# Designing a minibinder against a lipocalin-like protein

A glutamine stands in a helical stretch of the target, between a glutamate and a cysteine, and histidine, lysine and phenylalanine side chains of the starting binder gather around it. The target is a lipocalin-like domain-containing protein from Flavobacteriales, and the binder is a helical minibinder of 94 residues.

Target sequence: MKKLNILLVVLITLLSCSSNNESPLINYEGKWVLTQMRESIPNSETTGSEMEWQEFYILNADGTFKKSRERNGIITELFGTYTLLSSSNENLLELTYNSESDIIGSCYSNLNEGMYFQSENILFSNWEQCDGPGLKYKKVN

Starting binder: PQFVRDFRREMRKLLGREQRVHQQQQQNQQQIQQVRRQQRRAAGSGGRERRRLQQEEDALLDFRDRLAHKARFNLQQQREARQKFARQLLEWLQ

Here is the predicted structure of the unmutated complex.
């Protein structure tokens, strides 16, 4: 009786653990740095100091974020909250900003910006999909 | 009514973007096929040339994935526009 119950509990925990090993995107927190800009034509990529601006996001564990853009010596910082959406086809990041700004890449002219992960360490802005620039970010530790 | 004009303008924008994305997907696929032909012709070449061609193919496949996402996003925007229009039409008919 007791040995059967212990065996059942062990079997249940083992089944649960195996389903959790398929690389969930639970560790997106950290700094994401803009590494490449691209227009909607071939051979338009810029990197490093050749980019029109420098930029990063910091994603915090509590669901808040900071966006920082440096352009022409001027630093603009914005804050907000984010939500991660994961499905069988896509891993999405949805940002909600606390205030309006020219540095928000919104396809809806609002306080929301969508982004998508190409991998655990590569993130793209959805602004490109609505005729904005292509912006590629890499996670740094 | 204004919402009908708004809908027509939005759909024209979205359908035009769809056409441009489709053209980019066709061009991208042609470039991928060209690089793959070059890779087959370089099968006996030095490792530096094969590595260069692989890096080019990887970049083109990366762009293909970005274009696919752009196409899916555009279709979602079209669905949202049609749903908004349907709701506005029902309200107008009451």
């Amino acid at each position: 009786m007791k040995k059967l119950n212990i065996l059942l509990v062990v079997l249940i925990t083992l089944l649960s653990c195996s389903s959790n090993n398929e690389s969930p995107l639970i560790n997106y927190e950290g700094k994401w740095v803009l590494t490449q800009m691209r227009e909607s034509i071939p051979n338009s990529e810029t990197t490093g100091s050749e980019m029109e601006w420098q930029e990063f996001y910091i994603l915090n564990a509590d669901g808040t974020f900071k966006k920082s853009r440096e352009r022409n010596g001027i630093i603009t910082e914005l804050f907000g909250t984010y939500t991660l959406l994961s499905s069988s086809n896509e891993n999405l990041l949805e940002l909600t900003y606390n205030s309006e700004s020219d540095i928000i890449g919104s396809c809806y002219s609002n306080l929301n910006e969508g982004m998508y992960f190409q991998s655990e360490n590569i993130l793209f802005s959805n602004w490109e999909q609505c005729d904005g620039p292509g912006l590629k970010y890499k996670k740094v530790n | 009514p204004q919402f009908v004009r708004d809908f027509r303008r939005e759909m024209r924008k979205l359908l035009g973007r769809e056409q441009r994305v489709h053209q980019q997907q066709q061009q991208n696929q042609q470039q991928i096929q060209q690089v793959r032909r070059q890779q087959r012709r370089a099968a006996g070449s030095g490792g530096r040339e094969r590595r260069r061609l692989q890096q080019e193919e990887d970049a083109l496949l990366d762009f293909r994935d970005r274009l696919a996402h752009k196409a899916r996003f555009n279709l979602q925007q079209q669905r949202e526009a049609r749903q908004k229009f349907a709701r506005q039409l029902l309200e107008w008919l009451q």

The glutamine is the target's Q129. All structures and outcomes here are computed predictions, plausible but never checked by measurement. Each mutant carries one change and is compared with the reference, the best design up to that point.

## Binder helix 1 and the target's Q129 to D131

Q: Does L to Q at position 15 disrupt the binder's association with the target?

A: No, association is predicted to be about the same. Neither leucine nor glutamine makes a lasting target contact from this spot on helix 1, so the added polarity probably goes unnoticed at the interface. The starting design remains the reference.

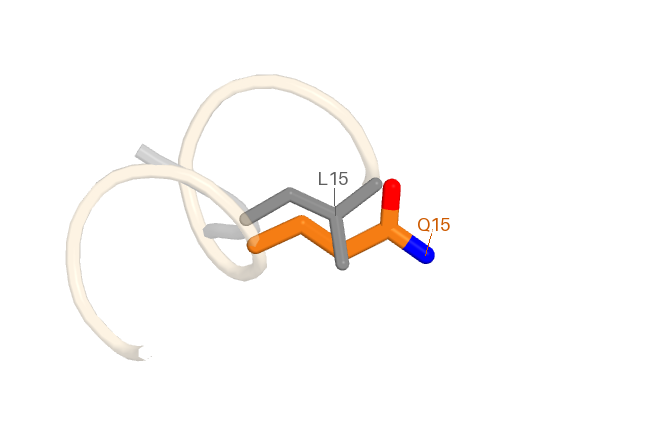
L to Q at position 15, with no target residue near enough to draw; close-ups show the old side chain in gray, the new in orange and target residues in blue. Dashes in these pictures mark polar contacts in a single prediction; the text follows the consensus of the predictions, so the two can differ.

Q: What consequence does K to H at position 70 have for binding?

A: Predicted binding becomes weaker. The binder's K70, on helix 2, lies against the target's Q129, whereas the histidine mutant cannot be placed reliably on the target. A short, mostly neutral ring may be a poor substitute for a long, flexible, positive side chain. K70 stays.

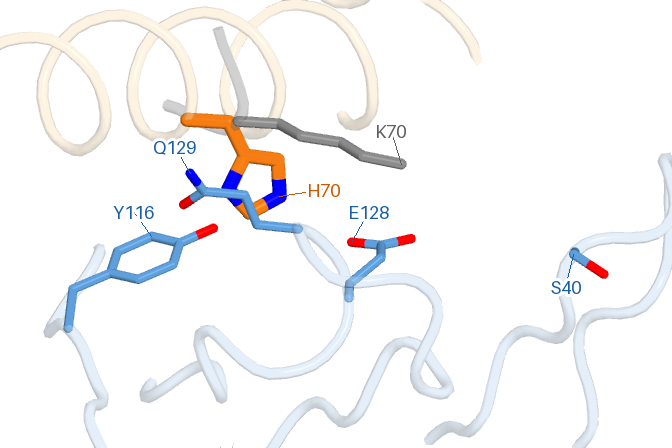
K to H at position 70, with target S40, Y116, E128 and Q129.

Q: Could R to S at position 20 weaken the interaction with the target?

A: Unlikely; the modelled interaction stays similar. R20, on helix 1, only grazes the target's D131, and serine keeps no contact. The binder shifts and its H69 stops resting on Q129, apparently at little net cost. The reference keeps R20.

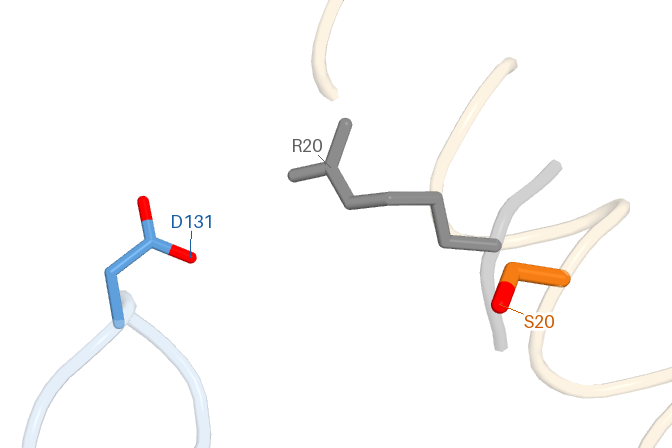
R to S at position 20, with target D131.

Q: Is binding increased, decreased or unchanged by R to M at position 17?

A: Decreased, in the prediction. R17, on helix 1, leans on the target's C130 and forms a salt bridge with D131. With methionine, the model finds no dependable binding arrangement. Methionine is also long but carries no charge, which suggests that the salt bridge matters. The change is dropped.

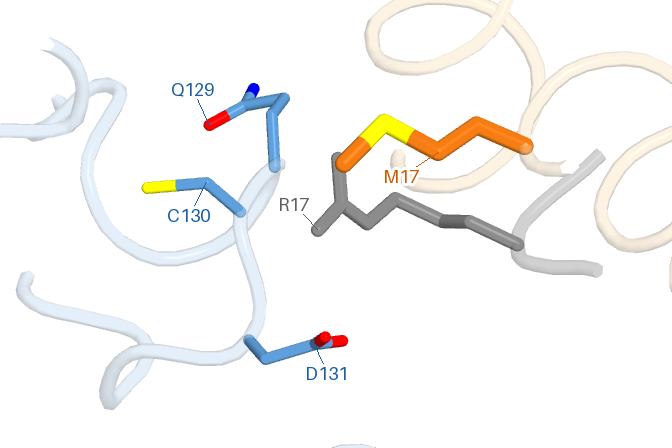
R to M at position 17, with target Q129, C130 and D131.

## Along both binder helices

Q: Does L to F at position 60 disrupt association with the target?

A: No, predicted association is greatly promoted. L60, on helix 2, has no stable target contact, but phenylalanine settles against P42 in a target loop. Aromatic rings pair well with proline, and the larger side chain probably spans a gap that leucine leaves open. This mutant becomes the reference.

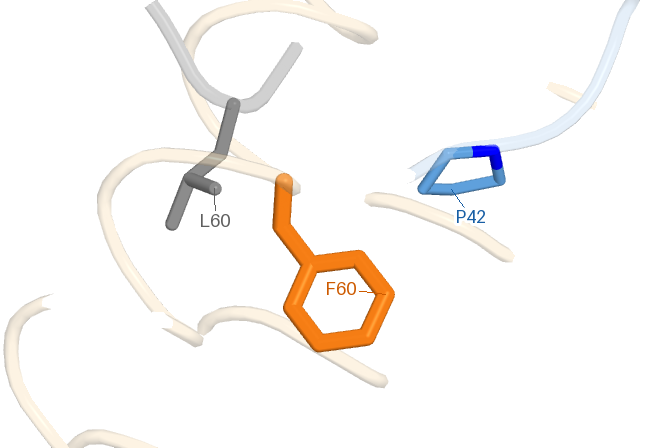
L to F at position 60, with target P42.

Q: What does L to F at position 93 do to binding?

A: Very little; computed binding is essentially unchanged. Position 93 lies near the end of helix 2, where neither side chain stays in touch with the target. The added ring seems to have no partner here, and the change is not kept.

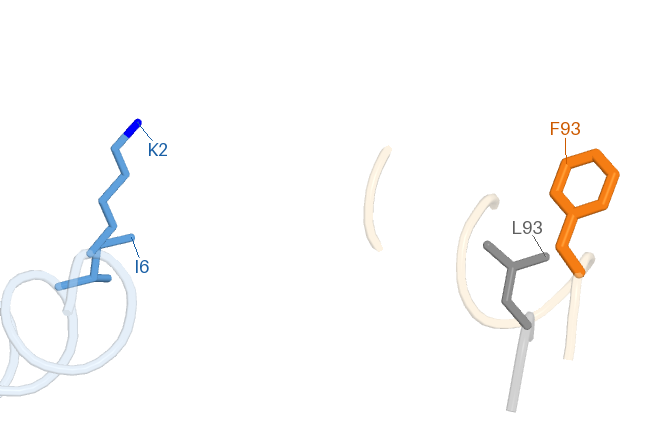
L to F at position 93, with target K2 and I6.

Q: Could R to E at position 17 weaken the interaction?

A: Yes, it likely weakens it greatly. Arginine's contacts with the target's C130 and D131 give way to a complex the model cannot settle. Glutamate would put a negative charge beside D131. Removing the charge with methionine hurts and reversing it hurts more, consistent with a need for positive charge. R17 stays.

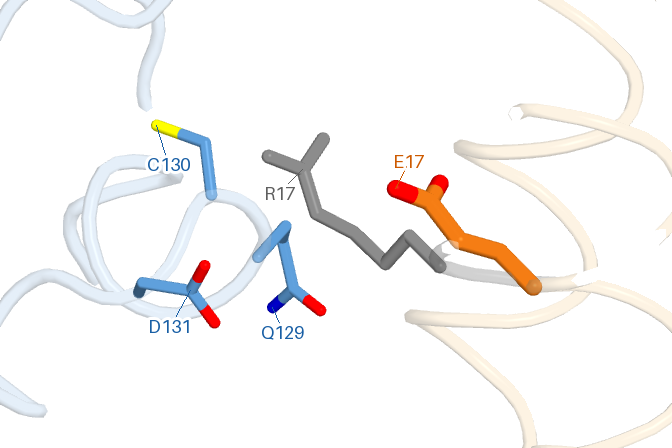
R to E at position 17, with target Q129, C130 and D131.

Q: How would you classify binding after F to Q at position 73: increased, decreased or unchanged?

A: Sharply decreased, according to the model. F73, on helix 2, nestles against the target's C107, N126 and Q129, while the glutamine mutant has no trustworthy placement. Although some of these neighbours are polar, a flexible amide apparently cannot replace the broad, flat ring. F73 is retained.

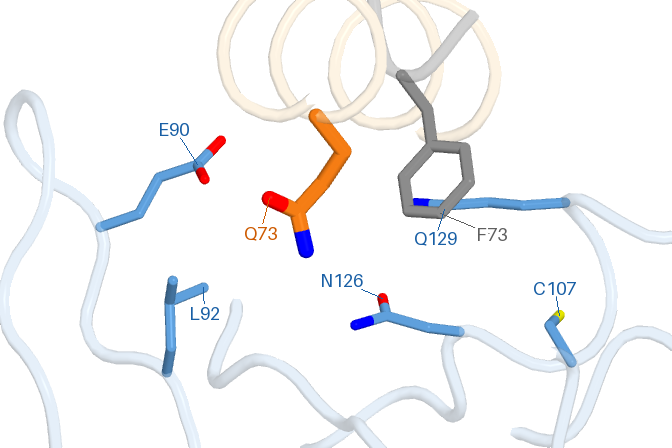
F to Q at position 73, with target E90, L92, C107, N126 and Q129.

## Around the target's E90 and Y108

Q: Does Q to K at position 76 disrupt association?

A: No, association is predicted to be promoted. Q76, on helix 2, has no persistent contact, and lysine only brushes the target's L92 and Y108. Elsewhere, the binder's R20 gains a salt bridge with D131. The benefit may be indirect, or reflect extra positive charge near an acidic site, since lysine's own contacts explain little. This mutant is the new reference.

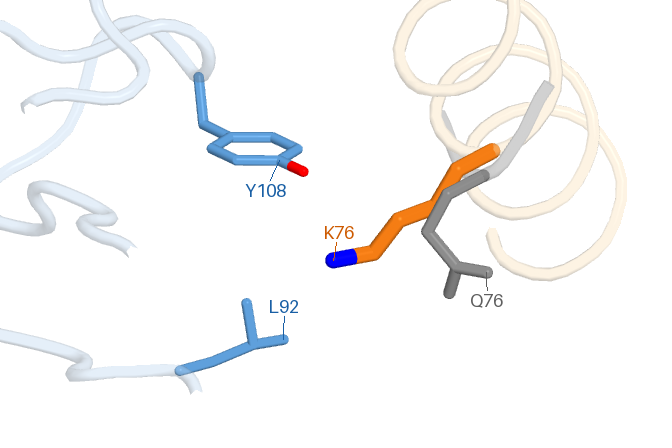
Q to K at position 76, with target L92 and Y108.

Q: What consequence does H to Y at position 69 have for binding?

A: Binding is expected to become stronger. In the reference, H69 on helix 2 rests on the target's Y116 and Q129 and hydrogen bonds to Y116. Tyrosine keeps the packing but hydrogen bonds to E90 instead, while the binder's Q77 loses its packing against Y108. The longer reach probably helps, bringing a hydroxyl to a carboxylate, which is a good acceptor. Y69 joins F60 and K76 in the reference.

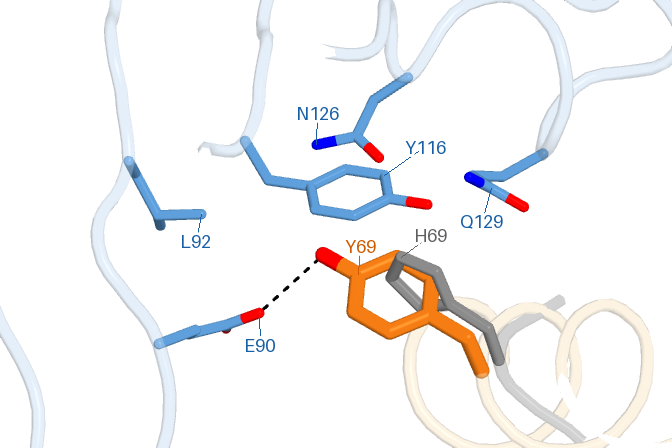
H to Y at position 69, with target E90, L92, Y116, N126 and Q129.

Q: Could E to D at position 10 weaken the interaction?

A: Unlikely; it should stay similar in the model. E10, on helix 1, just reaches the target's Y108, and the shorter aspartate loses that contact. So faint a touch seems to contribute little. The reference is unchanged.

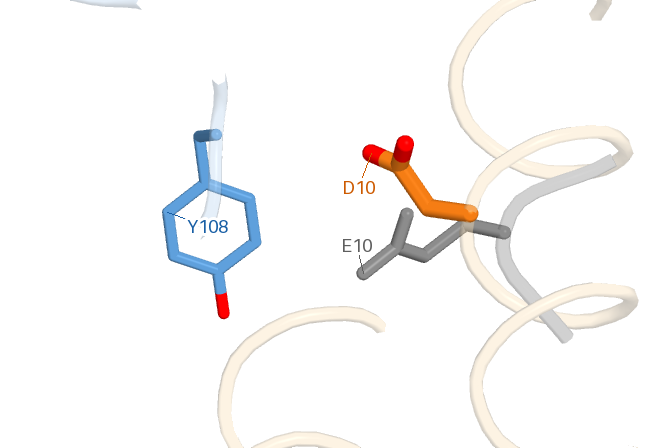
E to D at position 10, with target Y108.

## The target's R38 to E45 and the neighbouring helical patch

Q: Does F to I at position 63 leave binding increased, decreased or unchanged?

A: Decreased, by prediction. F63, on helix 2, covers the target's S40, I41 and P42. Isoleucine holds on to I41 and P42 but loses S40. The binder's Y69 gains a hydrogen bond to N126, and its D62 is no longer close to the like-charged E45, yet these do not compensate. The smaller, branched side chain may fit the loop less well. F63 stays.

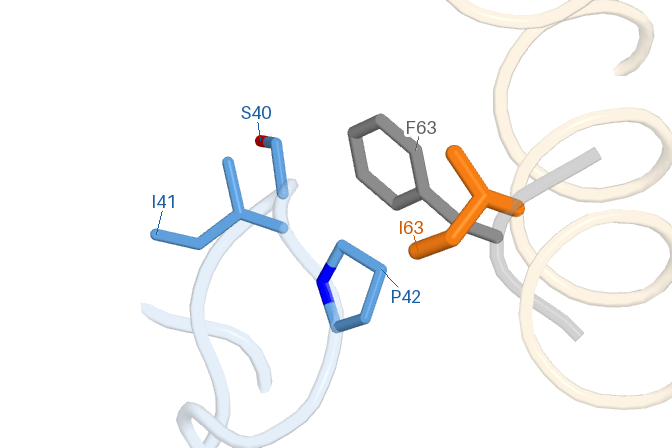
F to I at position 63, with target S40, I41 and P42.

Q: Does F to M at position 63 disrupt association?

A: Yes, modelled association suffers. Methionine touches the target's S40, I41 and P42 just as phenylalanine does, although the binder's R17 stops packing against D131. Losing S40 therefore cannot explain both mutants at this position. Both lack the aromatic ring, so its rigid, flat shape may be what suits the loop. The change is discarded.

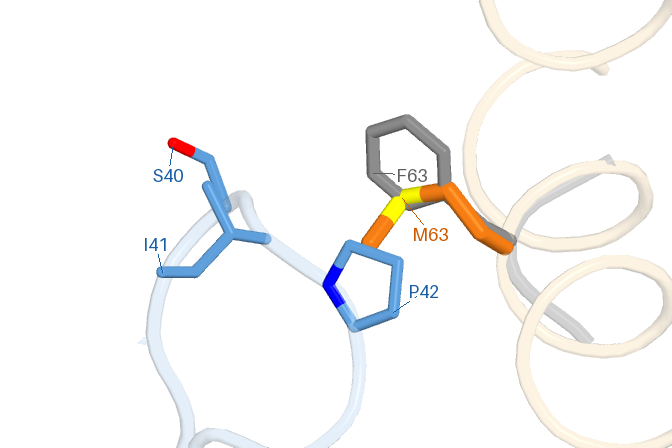
F to M at position 63, with the old binder laid onto the new pose and target S40, I41 and P42 drawn.

Q: What does F to L at position 73 mean for binding?

A: Predicted binding becomes much weaker. Phenylalanine fits against the target's C107, N126 and Q129, but with leucine no convincing complex emerges. Polar glutamine and nonpolar leucine both fare badly, so hydrophobicity alone seems insufficient, and the ring's size and shape probably matter. The reference keeps F73.

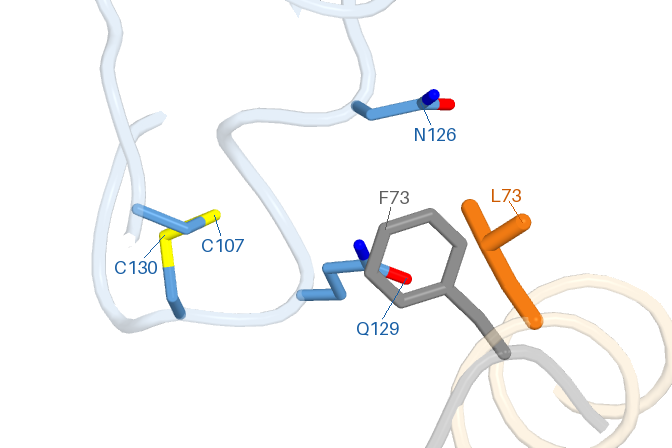
F to L at position 73, with target C107, N126, Q129 and C130.

Q: Could D to N at position 62 weaken the interaction?

A: Unlikely; the computed interaction is much the same. D62, on helix 2, sits near the target's E45, negative beside negative. Asparagine removes that pairing and makes only a glancing contact with E45. Any repulsion is presumably mild, perhaps screened by water. D62 remains.

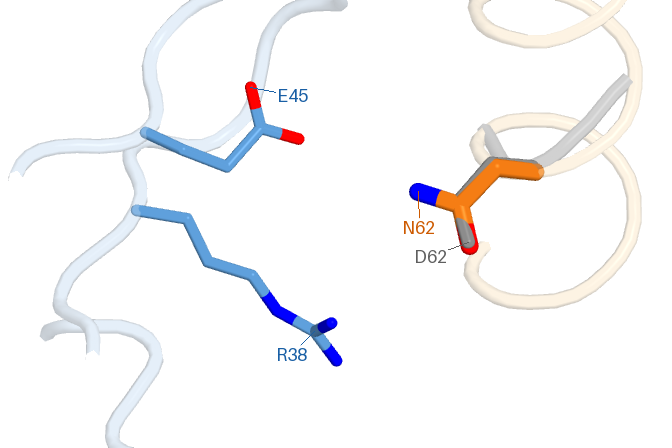
D to N at position 62, with target R38 and E45.

Q: Is binding increased, decreased or unchanged with N to F at position 28?

A: Decreased, the model predicts. N28, on helix 1, skims the target's P42, and phenylalanine packs against it. This added contact does not explain the decline. The binder's F60 and F63 already lie on that proline, so another ring may crowd the area. The change is not carried forward.

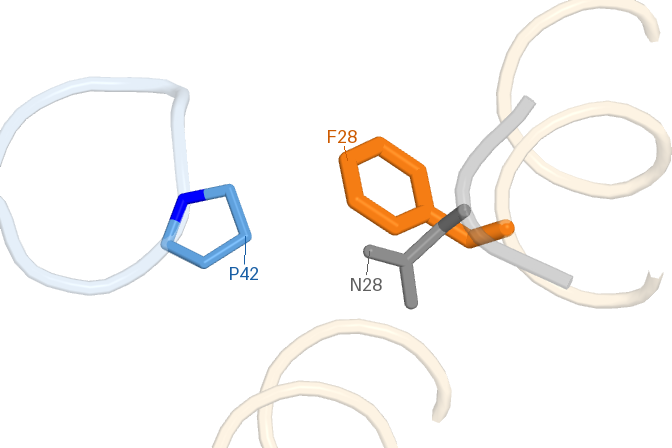
N to F at position 28, with target P42.

Q: Does K to F at position 70 disrupt association?

A: Yes, predicted association is severely disrupted. In the current reference, K70 both lies along the target's Q129 and forms a salt bridge with D131. The phenylalanine mutant's position on the target is uncertain. Like histidine, it swaps a flexible, positive chain for a ring, which seems ill suited to a spot near the acidic E128 and D131. K70 is kept.

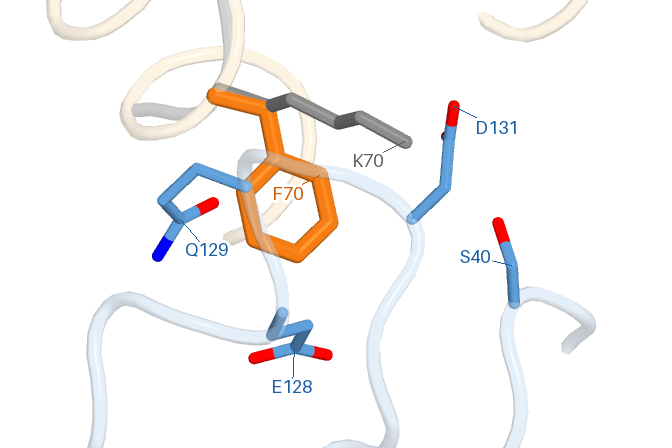
K to F at position 70, with the mutant laid onto the earlier design's pose and target S40, E128, Q129 and D131 drawn.

Q: What consequence does R to M at position 66 have for binding?

A: Binding is expected to become far weaker. R66, on helix 2, rests against the target's R38 despite their like charges, hydrogen bonds to the backbone of E39 and forms a salt bridge with E128. Methionine merely packs on E128. The binder's Y69 also trades its hydrogen bond to E90 for one to N126, and D62 is no longer near E45. Arginine's polar links apparently outweigh any repulsion from R38. R66 stays.

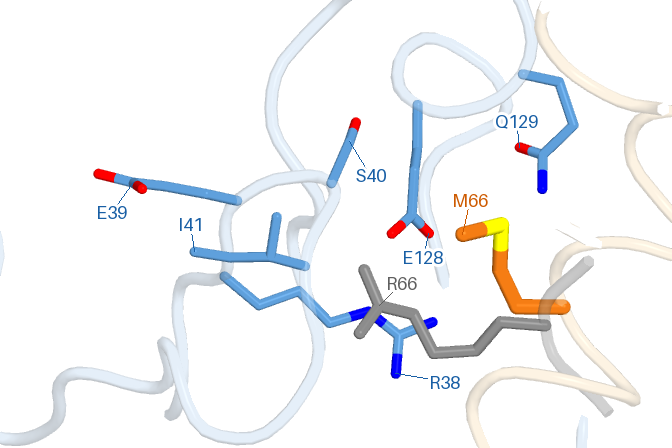
R to M at position 66, with target R38, E39, S40, I41, E128 and Q129.

## The whole interface

The best design carries L to F at position 60, H to Y at position 69 and Q to K at position 76. It is predicted to bind far better than the starting design, and its interface is modelled with confidence.

Final binder: PQFVRDFRREMRKLLGREQRVHQQQQQNQQQIQQVRRQQRRAAGSGGRERRRLQQEEDAFLDFRDRLAYKARFNLKQQREARQKFARQLLEWLQ

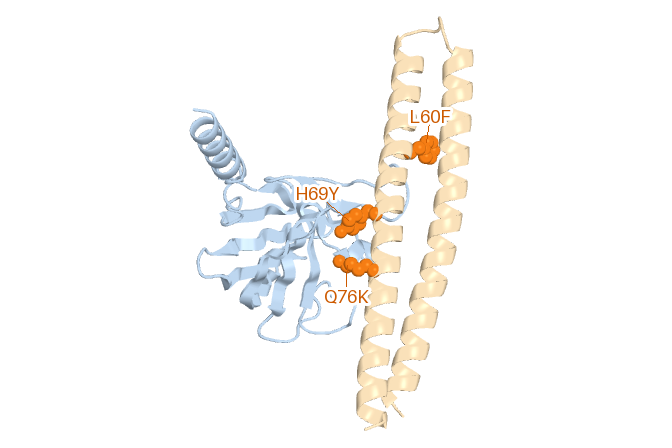
The whole final complex, with the target in pale blue, the binder in pale orange and the side chains that differ from the start as orange spheres.

The predictions favor aromatic rings at particular binder positions: F60 on the target's P42, F63 across S40 to P42, and F73 against C107, N126 and Q129. At position 69 they favor tyrosine, which packs on Y116 and Q129 while reaching E90 with its hydroxyl.

They also favor long, positive side chains facing the target's acidic residues: R17 and K70 at D131, and R66 at E128. Lysine is preferred to glutamine at position 76, for less clear reasons. The binder's R20 also pairs with D131, though serine is tolerated there in the starting design. Hydrogen bonds from the binder's Q24 to the S40 backbone and from Q77 to Y108 appear in the model but are untested. Binder positions 10, 15, 62 and 93 accept the changes tried with little predicted effect.

The predictions argue against replacing the rings at 63 and 73, removing the positive side chains at 17, 66 and 70, and especially putting an acid at 17. They also discourage another phenylalanine at 28, even though it reaches the target's P42.